# Residue swaps in a minibinder against an EthD family reductase

The target is an EthD family reductase from an unclassified Arthrobacter.

Target sequence: MHTLVVLYGHPLDHDAFRRHYRDVHLPLVRNIPGIRAFRQSQRLSSPEGQAPFFALFEADFDDEPAMQEAMTTAEGQLANADIPNFASGGVTVFTYGT

Starting binder sequence: GEGFRRLSFAESMALVSEAIRGNQEARREALEVAARRGVEEAEAAVPEIEARQHRLFVERNRDKLSDLLLEAAFSNRVLQVRLTEEELRELARQ

Predicted complex (target, then binder):
């Protein structure tokens, strides 16, 4: 199992982020082939108070080559290319194996 | 050429990062206009600032961008950013 993680920094307009993410971005993500499961949250917390990120996305793939292939498809590229349309706070991306 | 060109994951993320940076630059330019010439002038300048930053992004990345990516994803990013009076006041304090 290999997991792709996207952390979104705090955007300039929270409501605009939520609307675009729900109505445009998630539909694009659902088109990506090879995702076994995904999860997301826009309600992050920190024991120190304010969380350093606004939102989290994780997607599981069979292995790292499967993740790399999925992200090179038209669907994967379209989902990535949409990120600048709503992610004014930037993104931090990493992956991990289990 | 066609409606699709295969980019590696790393190449795709580099485009994402560059586009976000271009949006931030467009916003910074608009805020500079607001600080020098007022909010109305800045808002009037936004379409040209956005168009210029978009042209720069396309020019730098012509060899990587398919028509599909241009139409679907990178086309409207800057227009979603509004200037607020609070942001303008904060810039003026700096």
């Amino acid at each position: 199992m290999h997991t792709l993680v996207v952390l979104y920094g705090h955007p300039l307009d929270h409501d605009a982020f939520r609307r675009h993410y729900r109505d445009v971005h998630l539909p694009l993500v659902r088109n990506i082939p090879g995702i076994r499961a995904f999860r997301q949250s826009q309600r992050l917390s920190s024991p120190e108070g304010q969380a350093p990120f606004f939102a989290l996305f994780e997607a599981d793939f069979d292995d790292e080559p499967a993740m790399q292939e999925a992200m090179t498809t038209a669907e994967g590229q379209l989902a990535n290319a949409d990120i600048p349309n709503f992610a004014s706070g930037g993104v931090t991306v990493f992956t991990y194996g289990t | 050429g066609e409606g699709f060109r295969r980019l590696s994951f790393a190449e795709s993320m580099a485009l994402v990062s560059e586009a976000i940076r271009g949006n931030q630059e467009a916003r910074r330019e608009a805020l500079e206009v607001a600080a020098r010439r007022g909010v109305e002038e800045a808002e009037a300048a936004v379409p040209e600032i956005e168009a210029r930053q978009h042209r720069l992004f396309v020019e730098r990345n012509r060899d990587k961008l398919s028509d599909l990516l241009l139409e679907a994803a990178f086309s409207n990013r800057v227009l979603q950013v509004r200037l607020t009076e609070e942001e303008l006041r904060e810039l003026a304090r700096q």

All structures and binding changes here are computed, not measured, and each outcome reflects how a prediction model judges that mutant's interface.

1. The first mutant carries L7Y and R27M. Binder L7, in the N-terminal loop, rests against target Q77, while R27, in helix 1, lies against target L12. Predicted affinity is lower, so the starting binder remains the working design. Both new side chains keep the old partners. Elsewhere, binder I20 gains target V91 and binder A73 loses target A81. These small changes do not clearly explain the drop.

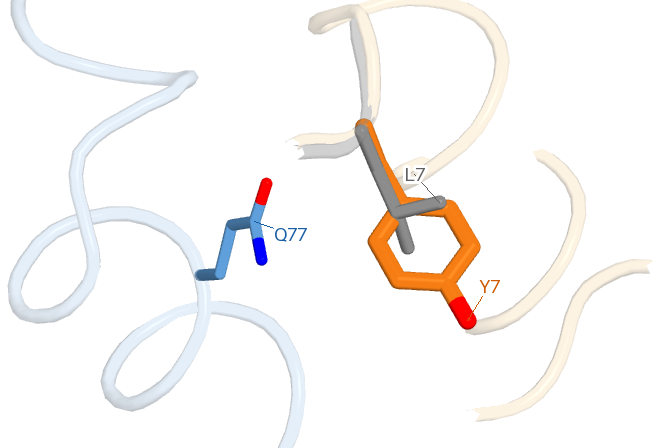
L7Y beside target Q77, with the old side chain gray, the new one orange and target residues blue. Throughout, dashed lines are the polar contacts of just the one model drawn; the text goes by what most predictions agree on, which may be fewer bonds.

2. Next come R6S and Q24Y. Binder loop residue R6 forms a salt bridge with target E69 and a hydrogen bond to T72; Q24, in helix 1, only grazes target S88. The mutant is predicted to bind more weakly and is set aside. S6 merely brushes target T72 and Q77, and Y24 finds no steady partner. Serine is short and uncharged, so the lost salt bridge is a plausible cause, though Q24Y may contribute.

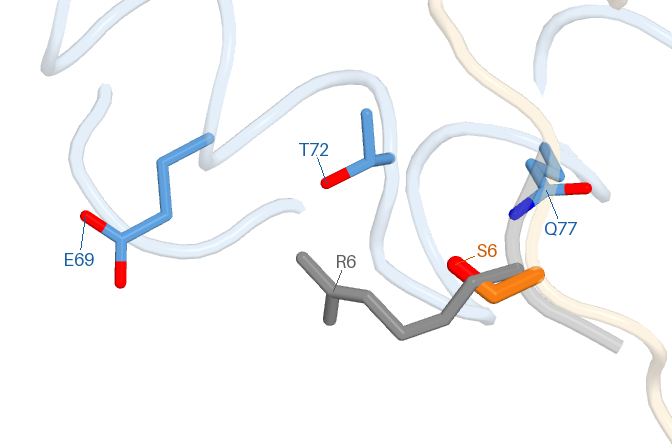
R6S with target E69, T72 and Q77.

3. V16L is paired with R77Q. Binder V16, in helix 1, nestles against target N80, I83 and P84, whereas R77, in helix 3, has no lasting contact. Predicted affinity falls sharply, and neither swap is kept. The model cannot place this binder reliably, so there are no new contacts to read. Leucine reaches farther than valine and may crowd a snug site.

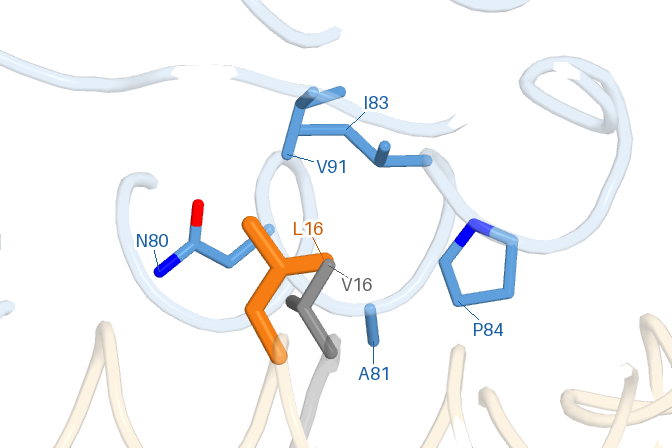
V16L with target N80, A81, I83, P84 and V91.

4. R6Y replaces the binder arginine that holds target E69 and T72, and A73E replaces a helix 3 alanine lying against target A81. This mutant is predicted to bind more weakly, leaving the working design unchanged. The binder shifts: Y6 settles on target A74 and Q77, E73 has no steady partner, and binder F4 loses its contacts. Tyrosine cannot replace the salt bridge, and a charged glutamate probably suits the nonpolar A81 poorly.

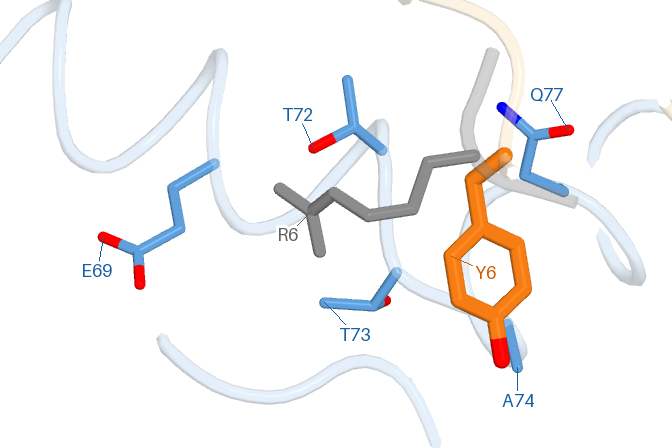
R6Y with target E69, T72, T73, A74 and Q77.

5. Both A72V and R77H fall in binder helix 3. A72 skims target L78 and N85, and R77 has no regular partner. Predicted affinity is about the same, and the swaps are not adopted. V72 packs against target L78, A81 and D82 and makes a backbone hydrogen bond to N85, while H77 grazes N85. Binder F74, however, loses target A81. Added contacts need not improve a prediction, perhaps because losses offset them.

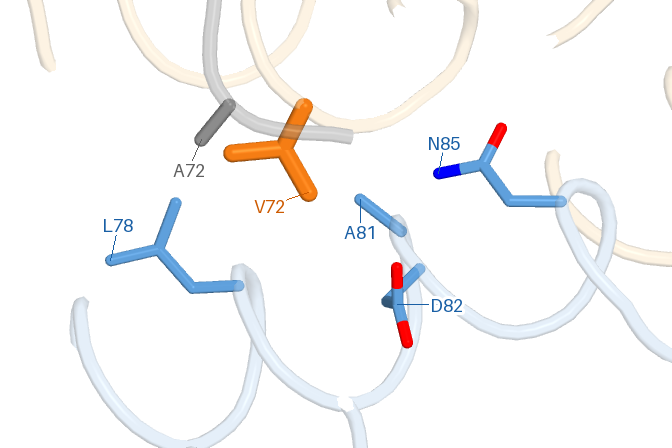
A72V with target L78, A81, D82 and N85.

6. I20T and Q24I alter binder helix 1, where I20 sits against target P84 and G90 and Q24 lightly touches S88. The pair is predicted to bind much more weakly and is dropped. T20 only skims target P84, A87 and G90, and I24 still just brushes S88. Binder R5, L68 and A73 also lose contacts. The smaller, more polar threonine probably covers the proline less well, which could loosen the wider interface.

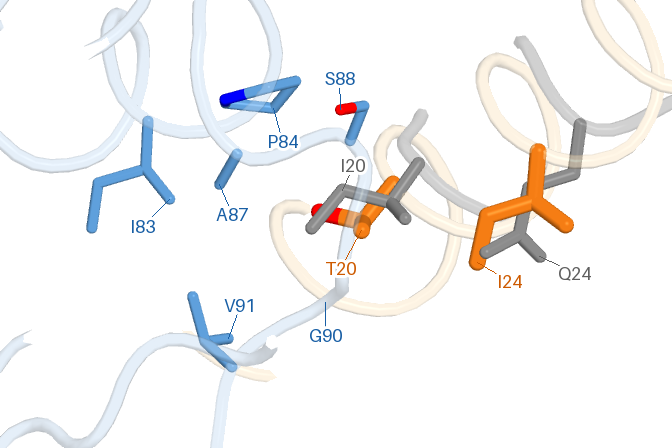
I20T and Q24I with target I83, P84, A87, S88, G90 and V91.

7. L7Y returns at the loop position beside target Q77, now with F9Q. Binder F9, in helix 1, packs against target L4, M67, Q68 and M71. Predicted affinity is far lower, and the working design stands. No dependable pose emerges. Since the earlier L7Y mutant kept its pose, suspicion falls on F9Q, which offers a polar amide to a largely hydrophobic patch.

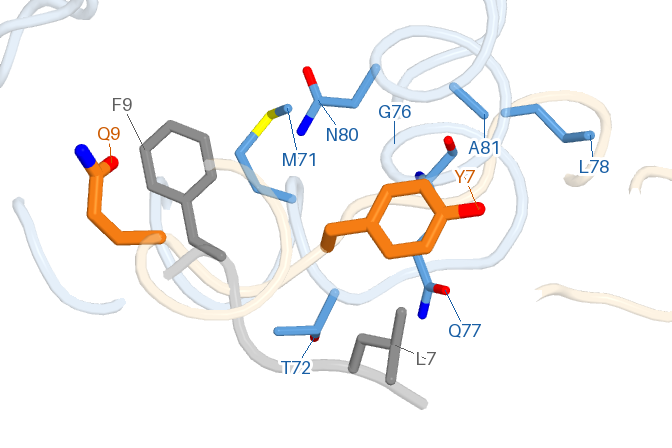
F9Q and L7Y laid onto the earlier design's pose, with target residues including M71, T72, Q77 and N80.

8. This mutant combines S8D and F74L. Binder loop residue S8 grazes target T72, and F74, in helix 3, leans on target A81 and P84. The prediction is for weaker binding, so both are discarded. D8 remains in faint contact with T72, but L74 has no steady partner. Binder F4 loses its contacts, while R6 gains a hydrogen bond to the target T72 backbone and F9 reaches target V93. Leucine may lack the ring's reach, although the added charge is not ruled out.

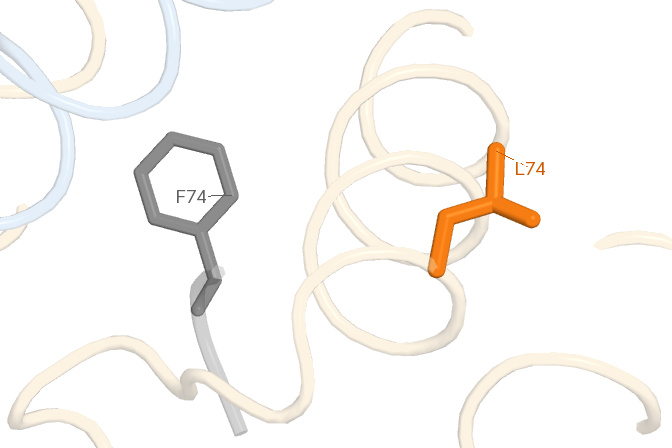
Close-up of F74L, with the old binder laid onto the new pose.

9. F4G removes a binder loop ring that covers target T73, A74 and Q77, and V16T changes the valine against target N80, I83 and P84. Predicted affinity is essentially unchanged, and the working design is retained. G4 makes no steady contact. T16 still packs on I83 and P84 and hydrogen-bonds to the N80 backbone. Threonine has nearly valine's shape, which may explain why it fits where leucine seemed not to. Either F4 contributes little or other changes compensate for its loss.

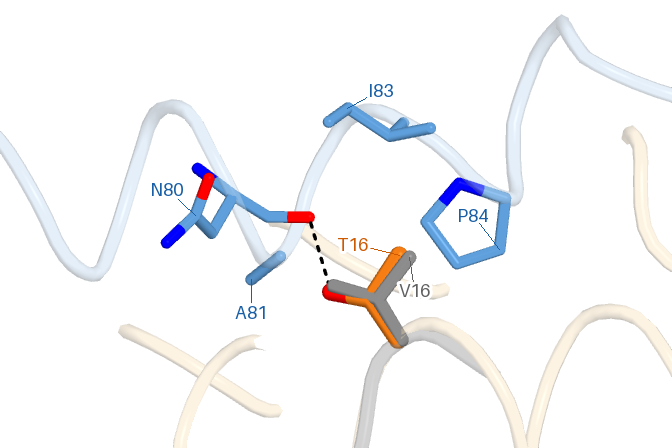
V16T with target N80, A81, I83 and P84.

10. F9Y and F74Q change two binder rings, the first lying on target L4, M67, Q68 and M71, the second on A81 and P84. The mutant is predicted to bind far more weakly and goes no further. Its position on the target is uncertain. Both mutants altering F9 have now lost a reliable pose, suggesting that the patch dislikes even an added hydroxyl, but F74Q could share the blame.

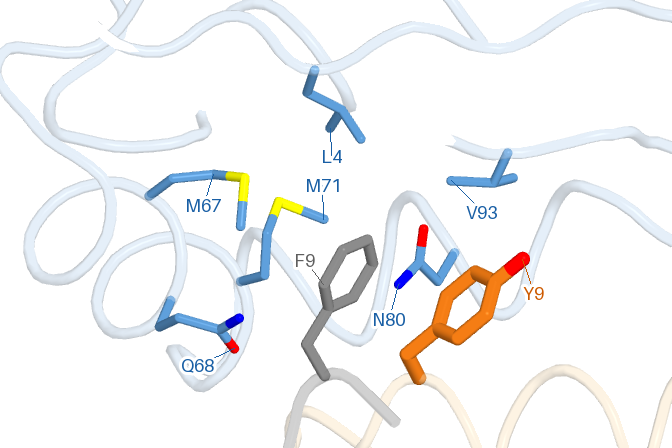
F9Y laid onto the earlier design's pose, with target L4, M67, Q68, M71, N80 and V93.

11. L7F changes the binder leucine on target Q77, and V81K changes a helix 3 valine with no steady contact. Lower predicted affinity leaves the working design in place. F7 keeps Q77 and makes a backbone hydrogen bond to it, and K81 forms a salt bridge with target D13. Binder L68 and L69, though, lose target L78 and Q77. A bulky ring at position 7 may displace these leucines, or the new salt bridge may pull helix 3 aside.

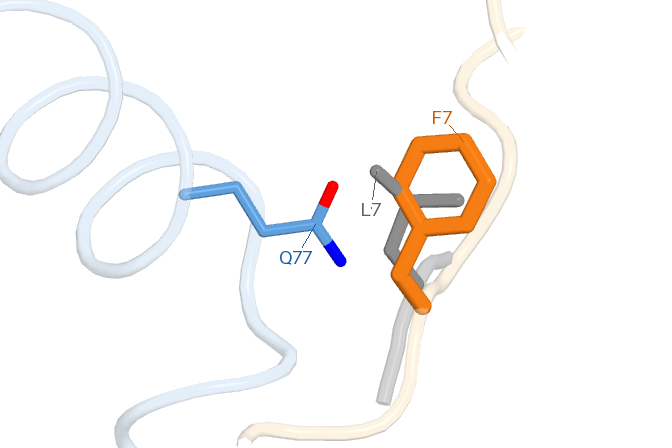
L7F beside target Q77.

12. Q24R and A73Y replace the binder glutamine that grazes target S88 and the alanine against target A81. This mutant is predicted to bind more tightly and becomes the working design. R24 hydrogen-bonds to the S88 backbone, and Y73 packs on A81, which binder F74 gives up. Arginine's long reach and hydrogen-bond donors suit a loop's exposed carbonyls, and tyrosine offers a broader face than alanine. Either or both could account for the gain.

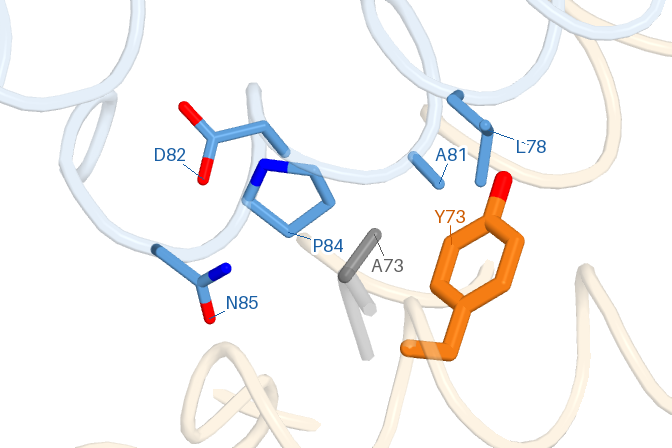
A73Y with target L78, A81, D82, P84 and N85.

13. R24P replaces the binder arginine bonded to the target S88 backbone, and L69H replaces a helix 3 leucine resting on target Q77. Predicted affinity drops steeply, so neither carries forward. P24 has no steady contact, while H69 hydrogen-bonds to Q77. Binder L68 loses target L78, and binder F4 loses T73. Proline cannot donate arginine's hydrogen bond and tends to distort helices, making it a likely contributor.

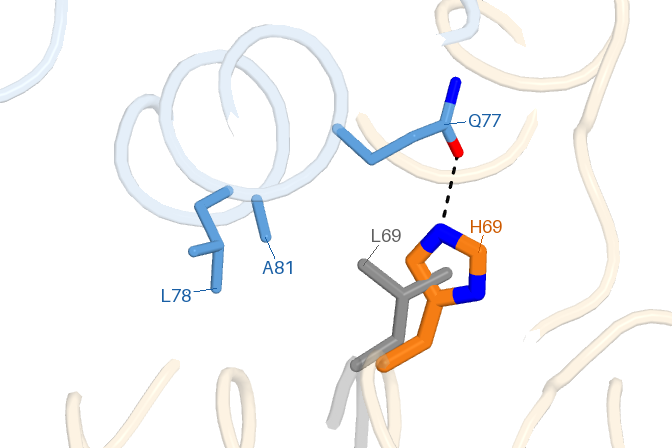
L69H with target Q77, L78 and A81.

14. S75E and T84M both lie in binder helix 3. In the working design, S75 has no steady partner and T84 touches target L12. The mutant is predicted to bind much more tightly and takes over as the working design. Neither new side chain holds a target contact. Binder L79 gains target N85, while R6 stops packing on T72 and F9 loses Q68. These contacts do not explain so large a gain. Glutamate and methionine favor helices more than serine and threonine do, so they may steady helix 3.

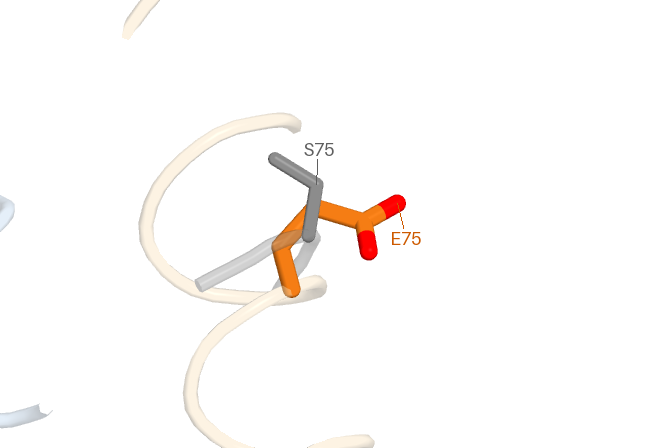
Close-up of S75E, with no target residue near enough to draw.

15. The swaps here are R24F and Y73F. Binder R24 now hydrogen-bonds to the backbone of target S88 and G89, and Y73 rests on target A81. Predicted affinity is much lower, and the working design keeps R24 and Y73. F73 preserves the A81 contact, but F24 has no steady partner. Binder R6, F9 and I20 gain some packing. The lost backbone hydrogen bonds are the likelier cause, though the tyrosine hydroxyl is not tested alone.

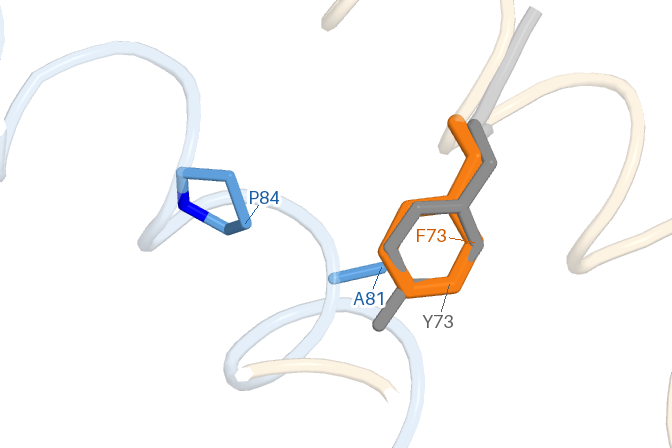
Y73F with target A81 and P84.

16. R6Q and Q80K change the binder arginine holding target E69 and T72 and a helix 3 glutamine that brushes target P84 and N85. This pair is predicted to bind far more weakly and is not kept. Q6 hydrogen-bonds to and packs on T72, but the salt bridge is gone. K80 still only brushes its neighbors, and binder N76 loses P84. All three replacements of R6 accompany weaker predictions, which points to its positive charge mattering.

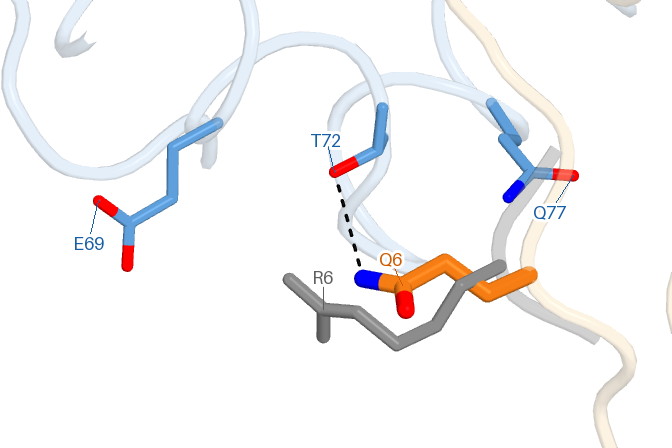
R6Q with target E69, T72 and Q77.

The best design overall is mutant 14, carrying Q24R, A73Y, S75E and T84M. It has a confidently modelled interface and is predicted to bind much more tightly than the starting binder.

Final binder sequence: GEGFRRLSFAESMALVSEAIRGNREARREALEVAARRGVEEAEAAVPEIEARQHRLFVERNRDKLSDLLLEAYFENRVLQVRLMEEELRELARQ

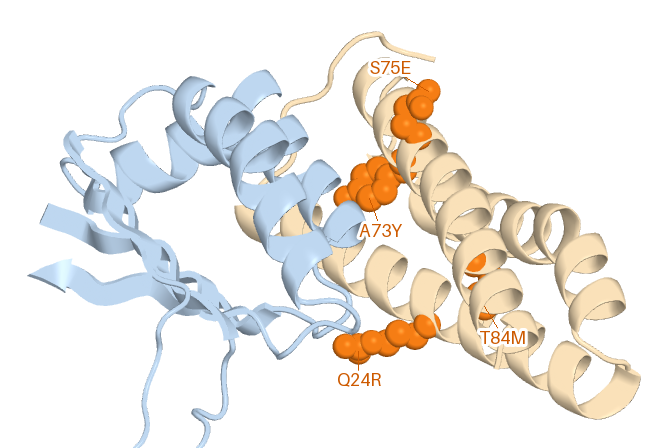
The final complex, with the target pale blue, the binder pale orange and side chains that differ from the start as orange spheres.

Because every mutant carries two swaps, preferences at single positions remain inferences. The predictions favor a hydrophobic face on binder helix 1: phenylalanine at 9 against target L4, M67, M71 and V93, a compact branched valine or threonine at 16 against I83 and P84, and isoleucine at 20 over P84. They also favor an arginine toward each end of that face, with R6 pairing with target E69 and R24 bonding to the backbone of S88 and G89. On helix 3, the favored design has leucines at 68 and 69 on target L78 and Q77, tyrosine at 73 on A81, and the helix-friendly E75 and M84, which need no direct contact.

Binder positions 4 and 72 appear more forgiving. The predictions argue against polar groups at 9, a longer side chain at 16, a smaller polar one at 20, aromatic rings at 7, a negative charge at 73, replacing F74, and giving up the arginine at either 6 or 24.